# Mutating a minibinder against a Nitrosomonas sulfotransferase family protein

The target is a sulfotransferase family protein from Nitrosomonas.

Target sequence: MQSWLKEAYGKIIPFGIRQDIKGYTRWKQYKLLRQRVSSDGYSLKPYDDLHCIFIHIPKTAGISVCQALFGCLGGGHLTARTYQVIFGAECYKNYFKFAFVRNPWDRLVSAYVFLKKGGLDEQDKIWAREHLDKFDNFQSFVMHGLTSSDIYCGLHFIPQCEYVVNKDNEIDVDFIGRFETLESDFEILAKRLGVSANLSKINHSQKGDYRSYYNDASAEVVAKLYSRDIELFDYSFDH

Starting binder sequence: MMMQLIIMLIILMDMVYGLDDPYDKEYLKTEKGRKHYERAVELLDRVVEYFKRGPTKEEMEQLEKEFEEVVGM

Here is the predicted structure of the unmutated complex.
């Protein structure tokens, strides 16, 4: 397998095009997910049951949301554009679409820490070895290891906006909850969907934790790299 | 012919390298998923070779048939 092709894929092929190709090549597998019943794996059947589409952005506590609402893992990290292909124009138009977002500086630290601890699987460990291990710390990684193309080469680093925008780069979901107010936003969401559910215990004793990873220079690099997320979701370094 | 190879290259690159979603990872653990991936890798290597030397008309026709099979499952 030629490693230059892998690098070219992530850095050259636009993310939206990759998502359109995914819908084209994986249509049959996605159709099966709409009919699949699962209590511990991926299933889109609850989306049809509840007339909704949850877009699970990485590192935004989406597994807890899926388990509470659906009793399964949902559709993984599929995008709004891919869900439109899966559900078709009529269902997609009529279904209630929602996602959760997170402060971009906080989310980046969460992704870094997660991968430094070995991630979930072998692919995460390989990614960390190839992209993280050559840097001594988070600040060195941010200052020397991230470019605008590099954030599109790792699942956990893709800007959040890419998951929830249409072809015109406009937000295409009905509800955006926030990781920082997860419990209250989840209550609004559950009431909207008519679901009696409670989130699993989620401890957010990490106030201020992400801020200690940054200095002014590294905070500014992340602000530039994720400027669209910051603008669209009204974030600042502290909020 | 060149345009067809470019389109096949882009799609096959996604099928080989665009497997970062948790559902794709689950599919690869199945026998069907592994065979599907292996066929995509084989075709990707062939497309790269054809960019280097140019395929015959017969090679291009065979590639197109196999590509449609892989994309269609």
């Amino acid at each position: 397998m030629q490693s230059w092709l892998k690098e070219a894929y992530g850095k050259i092929i636009p993310f939206g095009i990759r998502q359109d190709i995914k819908g084209y090549t994986r249509w049959k597998q996605y159709k099966l997910l709409r009919q699949r019943v699962s209590s511990d794996g991926y299933s889109l059947k609850p989306y049809d049951d509840l007339h909704c589409i949850f877009i699970h952005i990485p590192k935004t506590a989406g597994i807890s949301v899926c388990q509470a609402l659906f009793g399964c893992l949902g559709g993984g990290h599929l995008t709004a554009r891919t869900y439109q292909v899966i559900f078709g124009a009529e269902c997609y138009k009529n279904y209630f679409k929602f996602a959760f977002v997170r402060n971009p500086w906080d989310r980046l630290v969460s992704a870094y820490v997660f991968l430094k601890k070995g991630g979930l699987d072998e692919q995460d460990k390989i990614w960390a070895r190839e992209h993280l291990d050559k840097f001594d710390n988070f600040q060195s990684f941010v200052m020397h290891g991230l470019t605008s193309s590099d954030i599109y080469c790792g699942l956990h680093f893709i800007p959040q906006c890419e998951y929830v925008v249409n072809k015109d780069n406009e937000i295409d979901v009905d509800f955006i909850g926030r990781f920082e107010t997860l419990e209250s936003d989840f209550e609004i969401l559950a009431k909207r969907l008519g679901v009696s559910a409670n989130l699993s215990k989620i401890n957010h004793s990490q106030k201020g934790d992400y801020r200690s990873y940054y200095n002014d220079a590294s905070a500014e690099v992340v602000a530039k790299l994720y400027s669209r997320d910051i603008e669209l979701f009204d974030y600042s370094f502290d909020h | 012919m060149m345009m067809q190879l470019i389109i096949m290259l882009i799609i096959l690159m996604d099928m080989v390298y665009g497997l970062d979603d948790p559902y794709d990872k689950e599919y690869l653990k199945t026998e069907k998923g592994r065979k599907h991936y292996e066929r995509a890798v084989e075709l990707l290597d062939r497309v790269v070779e054809y960019f280097k030397r140019g395929p015959t008309k017969e090679e291009m026709e065979q590639l197109e048939k196999e590509f449609e099979e892989v994309v269609g499952m």

All structures and binding effects described here come from computation, not from experiment.

## 1. Mutant D14E/L19T

The binder carrying D14E/L19T is predicted to bind more tightly than the starting design. In helix 1, binder D14 hydrogen-bonds to target Y9 and forms a salt bridge with target R26. Glutamate, one methylene longer, gives up the hydrogen bond but pairs with both K22 and R26 of the target. The backbone of binder G18 also gains a hydrogen bond to target K22.

Binder loop residue 19 only grazes the target in either form, so D14E is the likelier contributor, though it is not tested alone. This mutant becomes the working design.

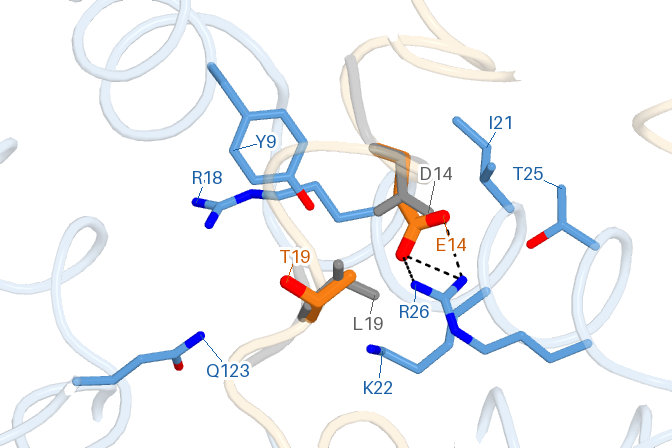
D14E/L19T, with old side chains in gray, new ones in orange, and target residues including Y9, K22 and R26 in blue. These views use one predicted model apiece and draw its polar contacts as dashes; the discussion ignores those that don't recur across predictions.

## 2. Mutant G18Q/D20L

With G18Q/D20L, computed binding goes down. Both mutations lie in the loop after binder helix 1. Leucine adds packing against target Q123 and L155, but the backbone hydrogen bonds from binder G18 to target K22 and R26 disappear. Glycine permits backbone angles that other residues adopt poorly, which may matter in this loop. Neither mutation is kept.

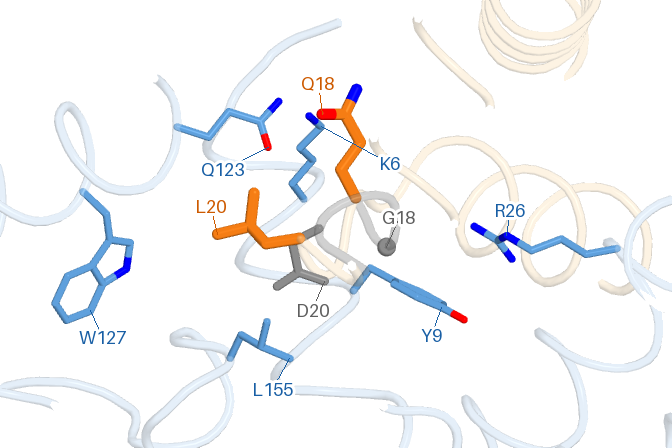
G18Q/D20L beside target K6, R26, Q123 and L155.

## 3. Mutant E26A/V71N

E26A/V71N comes out behind the working design in the prediction. In helix 2, binder E26 pairs with target R36 and lies against target Y42; in helix 4, binder V71 rests on target Y24. Neither replacement holds a lasting contact. The cost could come from the lost charge pair, the lost nonpolar packing or both, and the mutant is dropped.

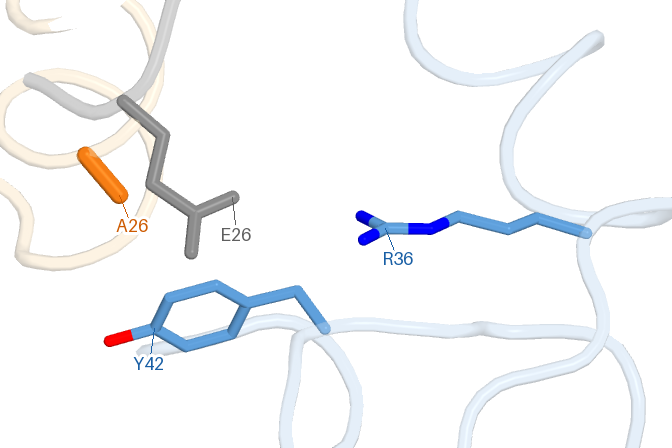
E26A with target R36 and Y42.

## 4. Mutant E14R

E14R is predicted to impair binding severely. The mutant yields no reliable bound arrangement, so its contacts cannot be read. Binder E14, however, sits among target R18, K22 and R26, and reversing its charge probably turns attraction into repulsion. The glutamate stays.

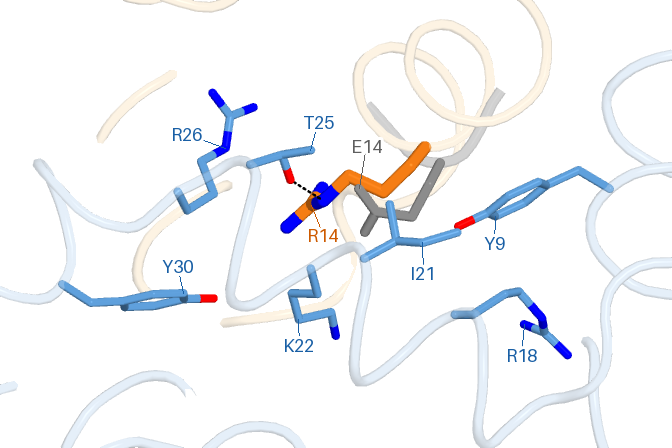
E14R and target residues Y9, R18, K22 and R26.

## 5. Mutant G18Y/D24N

Predicted affinity is much lower for G18Y/D24N. The new loop tyrosine lies against target K6, Y9 and R18 and keeps the backbone hydrogen bond to target R26, though not the one to K22. In helix 2, replacing binder D24 with a neutral amide removes salt bridges to target K22 and R26. The added aromatic contacts apparently cannot make up for these losses, and both mutations are discarded.

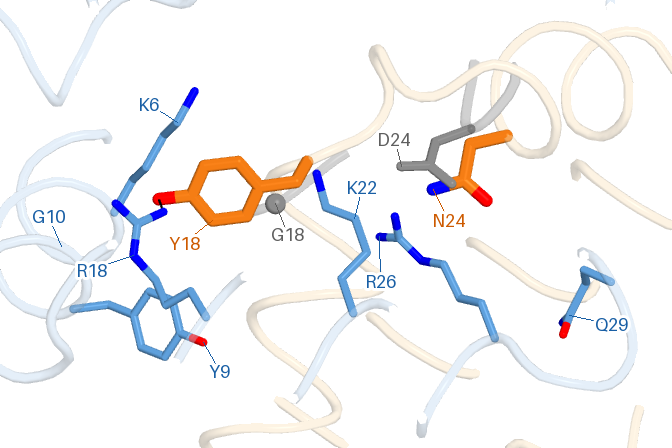
G18Y/D24N near target K6, Y9, R18, K22 and R26.

## 6. Mutant M15Y/K52H

M15Y/K52H is predicted to bind far more weakly. In helix 1, tyrosine preserves the methionine's contact with target T25 and adds a hydrogen bond to its backbone. Binder position 52, in helix 3, has no persistent target contact before or after. Elsewhere, binder I11 leaves target I21, and binder G18 loses its bond to target K22. These changes do not clearly explain so large a drop. The working design is unchanged.

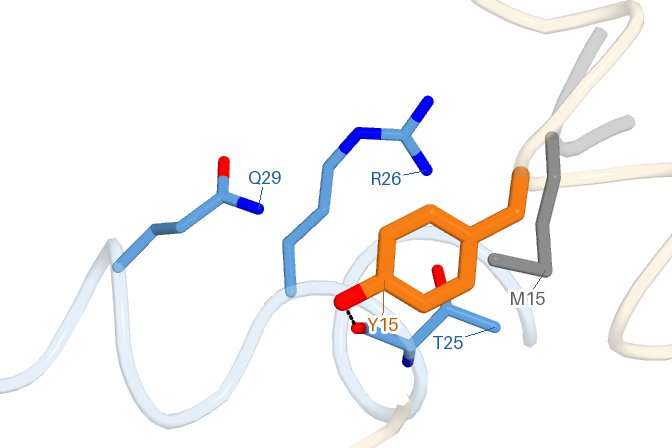
M15Y alongside target T25, R26 and Q29.

## 7. Mutant G18V/E26V

G18V/E26V leaves computed binding about the same. The binder loses its position 18 backbone bonds to target K22 and R26 and its salt bridge to target R36. It also settles into a shifted position, where binder E14 hydrogen-bonds to target Y9 and R26. That rearrangement may compensate, suggesting that neither original residue is indispensable. The mutations are not carried forward.

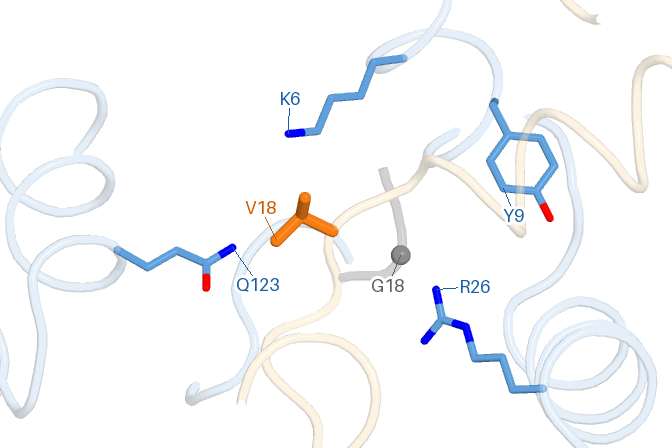
G18V with target K6, Y9, R26 and Q123.

## 8. Mutant K25R/H36R

K25R/H36R comes out ahead in the prediction. In helix 2 of the working design, K25 forms a salt bridge with target D121; arginine, with its broad guanidinium group, engages target D124 as well. In helix 3, binder H36 only brushes target Q29, whereas arginine hydrogen-bonds to the backbone of target T25. Either gain could be responsible, and both mutations enter the working design.

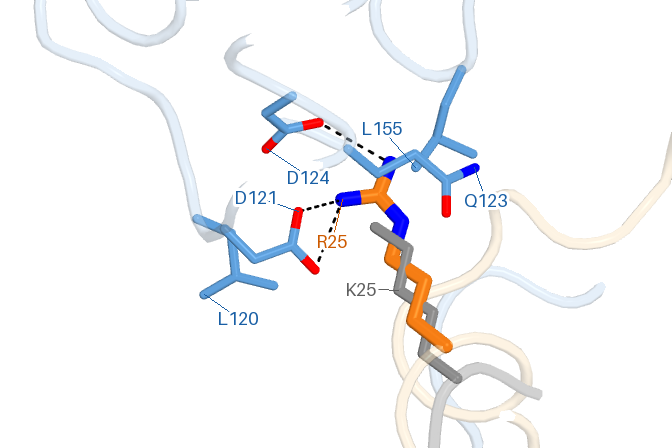
K25R beside target D121, Q123 and D124.

## 9. Mutant R25K/Y37E

Computed binding goes down with R25K/Y37E. Returning binder position 25 to lysine removes the salt bridge to target D124, which is consistent with arginine suiting this acidic patch. However, Y37E also removes a faint contact with target M1 and adds a charge to binder helix 3, so the reversion is not isolated. The working design keeps R25 and Y37.

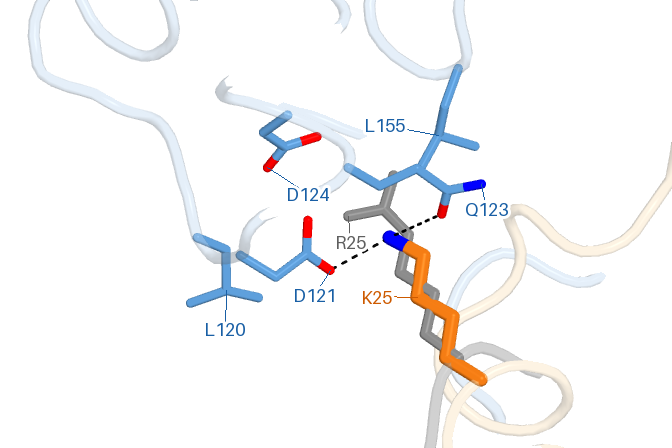
R25K beside target D121, Q123 and D124.

## 10. Mutant E14D/Y23F

E14D/Y23F is predicted to bind more weakly. The shorter acid still pairs with target R26 and regains the hydrogen bond to target Y9. It loses the packing on target K22 and the hydrogen bond to target T25 that glutamate makes in the current working design. In helix 2, binder F23 retains the tyrosine's contacts with target Y30, L33 and Y42 and adds Q29. Reduced reach at position 14 is therefore a plausible cause, although Y23F may contribute. Neither is kept.

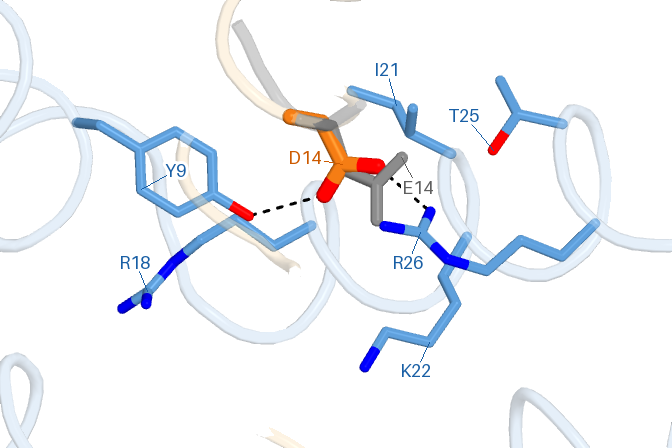
E14D among target Y9, K22, T25 and R26.

## 11. Mutant P22K

Predicted affinity is lower for P22K. Binder P22 begins helix 2 and nestles against target Y42 and H77. Lysine gains a salt bridge to target D124 but leaves H77, and binder G18 loses its hydrogen bond to target K22. Proline's rigid ring may both fit this surface and organize the preceding loop, roles a new charge pair would not replace. The proline is retained.

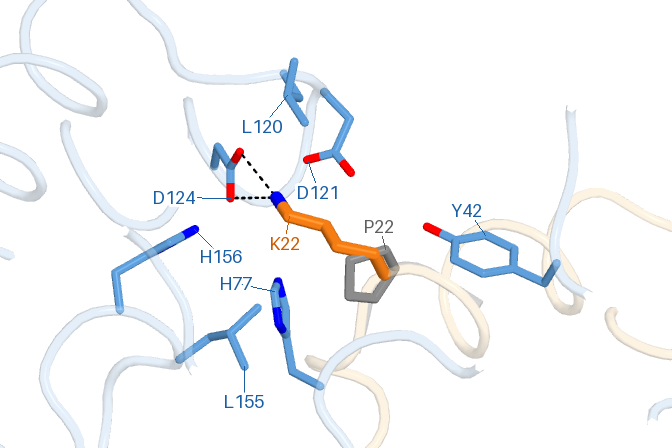
P22K with target Y42, H77, D124 and L155.

## 12. Mutant E14Y/V41P

E14Y/V41P comes out far behind in the prediction. Tyrosine lies against target R18, I21 and K22 but cannot form the salt bridge to target R26, and binder G18 loses its backbone bonds to the target. Binder V41 only skims target M1, yet proline there could distort helix 3 because it lacks a backbone amide hydrogen. Either mutation could be costly, and both are set aside.

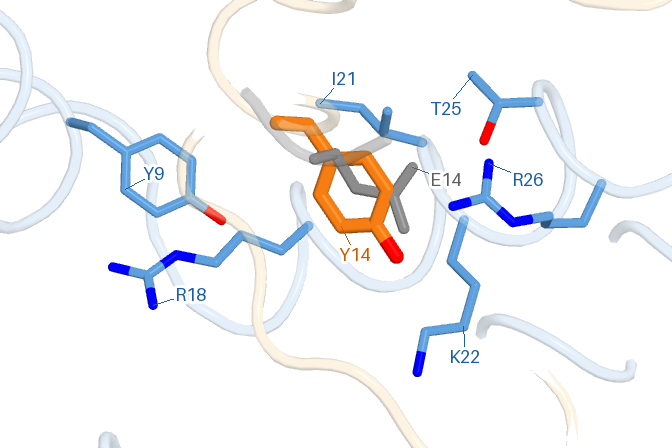
E14Y near target R18, I21, K22 and R26.

## 13. Mutant G18M/D24E

G18M/D24E is predicted to impair binding. Methionine forfeits the glycine's backbone bonds to target K22 and R26 and offers little contact in return. Binder E24 keeps the salt bridge to target R26 and hydrogen-bonds to target Y30, but no longer pairs with target K22. Binder R36 also ends up near the like charge of target R26. A poorer fit around this basic patch may explain the result, and the working design stands.

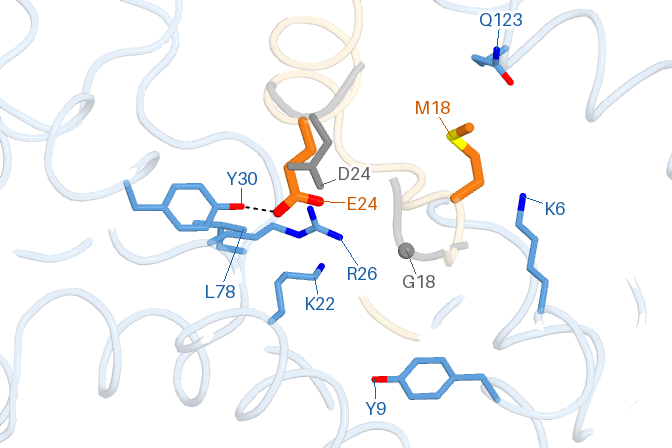
G18M/D24E with target K6, K22, R26, Y30 and Q123.

## 14. Mutant Y17F

Predicted affinity is essentially unchanged by Y17F. At the end of binder helix 1, either ring contacts target M1, L5, K6 and Y9. Removing the hydroxyl eliminates a hydrogen bond to the backbone of target Q2, so that bond seems either to add little or to be offset by new packing from binder I11 and V48. The working design keeps tyrosine.

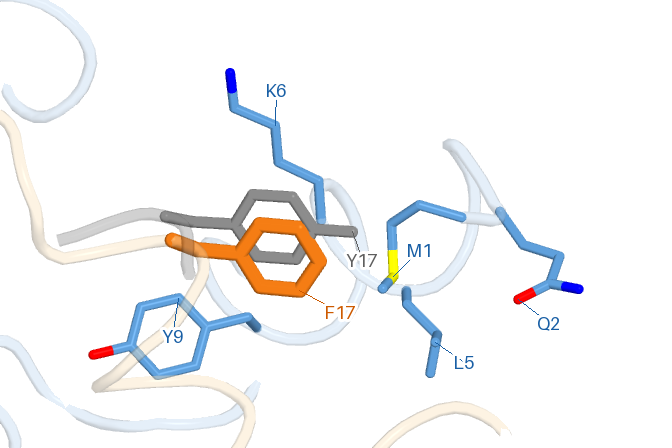
Y17F against target M1, Q2, L5, K6 and Y9.

## 15. Mutant Y17F/P22E

For Y17F/P22E, computed binding goes down. Binder E22 hydrogen-bonds to target H77 and touches target L120, but lacks the proline's packing on target Y42. The binder loop also loses hydrogen bonds from G18 to target K22 and from D21 to the backbone of target H77. Since Y17F alone is neutral, P22E is the probable cause, again suggesting that proline supports the loop. The pair is not adopted.

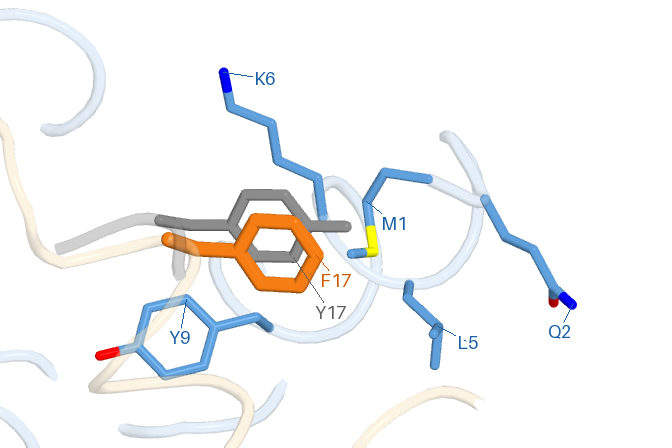
Y17F in the double mutant, with target M1, Q2, L5, K6 and Y9.

## 16. Mutant Y23L

Y23L is predicted to improve binding. Leucine maintains the contacts with target Y30, L33 and Y42 and adds target G75 and L78, while binder D21 gains packing against target H77. The compact, branched side chain probably fits this largely nonpolar pocket better than a flat ring does. As the only mutation, Y23L accounts for the gain, and it joins the working design.

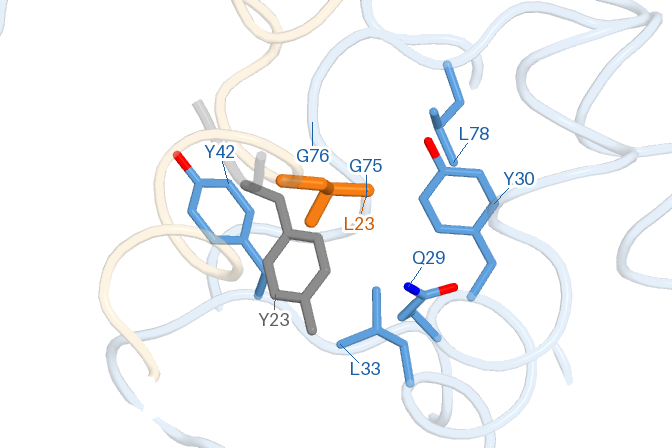
Y23L among target Y30, L33, Y42, G75 and L78.

## 17. Mutant E14F/Y17W

E14F/Y17W is predicted to bind much more weakly. Both new rings in helix 1 lie against the same target residues as their predecessors. However, binder F14 cannot form salt bridges with target K22 and R26, and binder W17 lacks the bond to target Q2. Y17F tolerates losing that bond, so the missing charge is the likelier explanation, though tryptophan's bulk may contribute. Neither mutation is kept.

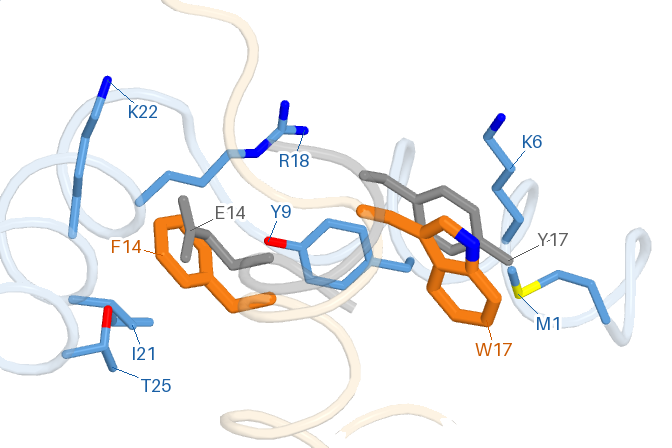
E14F/Y17W with target M1, K6, Y9, R18, I21 and K22.

## The final design

The best design overall carries D14E/L19T/Y23L/K25R/H36R. It comes out far ahead of the starting binder in the prediction, and its interface is modelled with confidence.

Final sequence: MMMQLIIMLIILMEMVYGTDDPLDREYLKTEKGRKRYERAVELLDRVVEYFKRGPTKEEMEQLEKEFEEVVGM

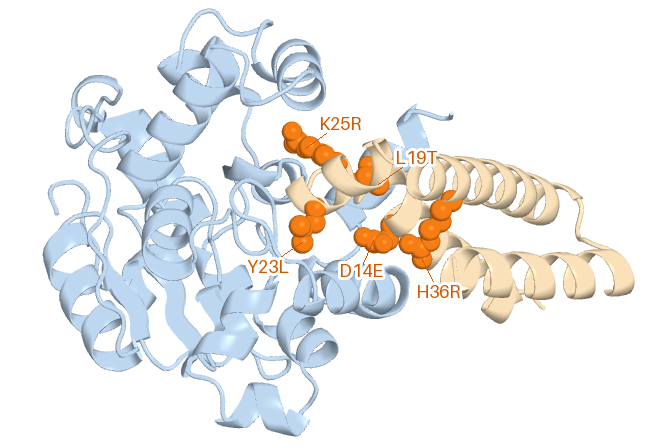
The whole final complex, with the target in pale blue, the binder in pale orange and side chains that differ from the start as orange spheres.

## What this target wants from a binder

The predictions favor acidic side chains facing target K22 and R26: glutamate at binder position 14 and aspartate at 24, supported by backbone hydrogen bonds from glycine at 18. They also favor, as a pair, arginine at binder position 25, facing target D121 and D124, and arginine at 36, reaching the backbone of target T25.

Around these charges, the favored packing comes from binder P22 against target Y42 and H77, and binder L23 in the pocket lined by target Y30, L33, Y42 and L78. Binder position 17 accepts tyrosine or phenylalanine against the target's N-terminal segment, while binder I10, I11, M13 and M15 extend the nonpolar contact along helix 1.

The clearest thing to avoid is a positive charge at binder position 14. Charged replacements for binder P22 are also disfavored. Aromatic residues at 14, a neutral amide at 24, tyrosine at 15 and proline within helix 3 all accompany large predicted losses, although each appears only in double mutants. An added hydrogen bond or salt bridge is no guarantee of tighter predicted binding, especially when existing contacts are lost along the way.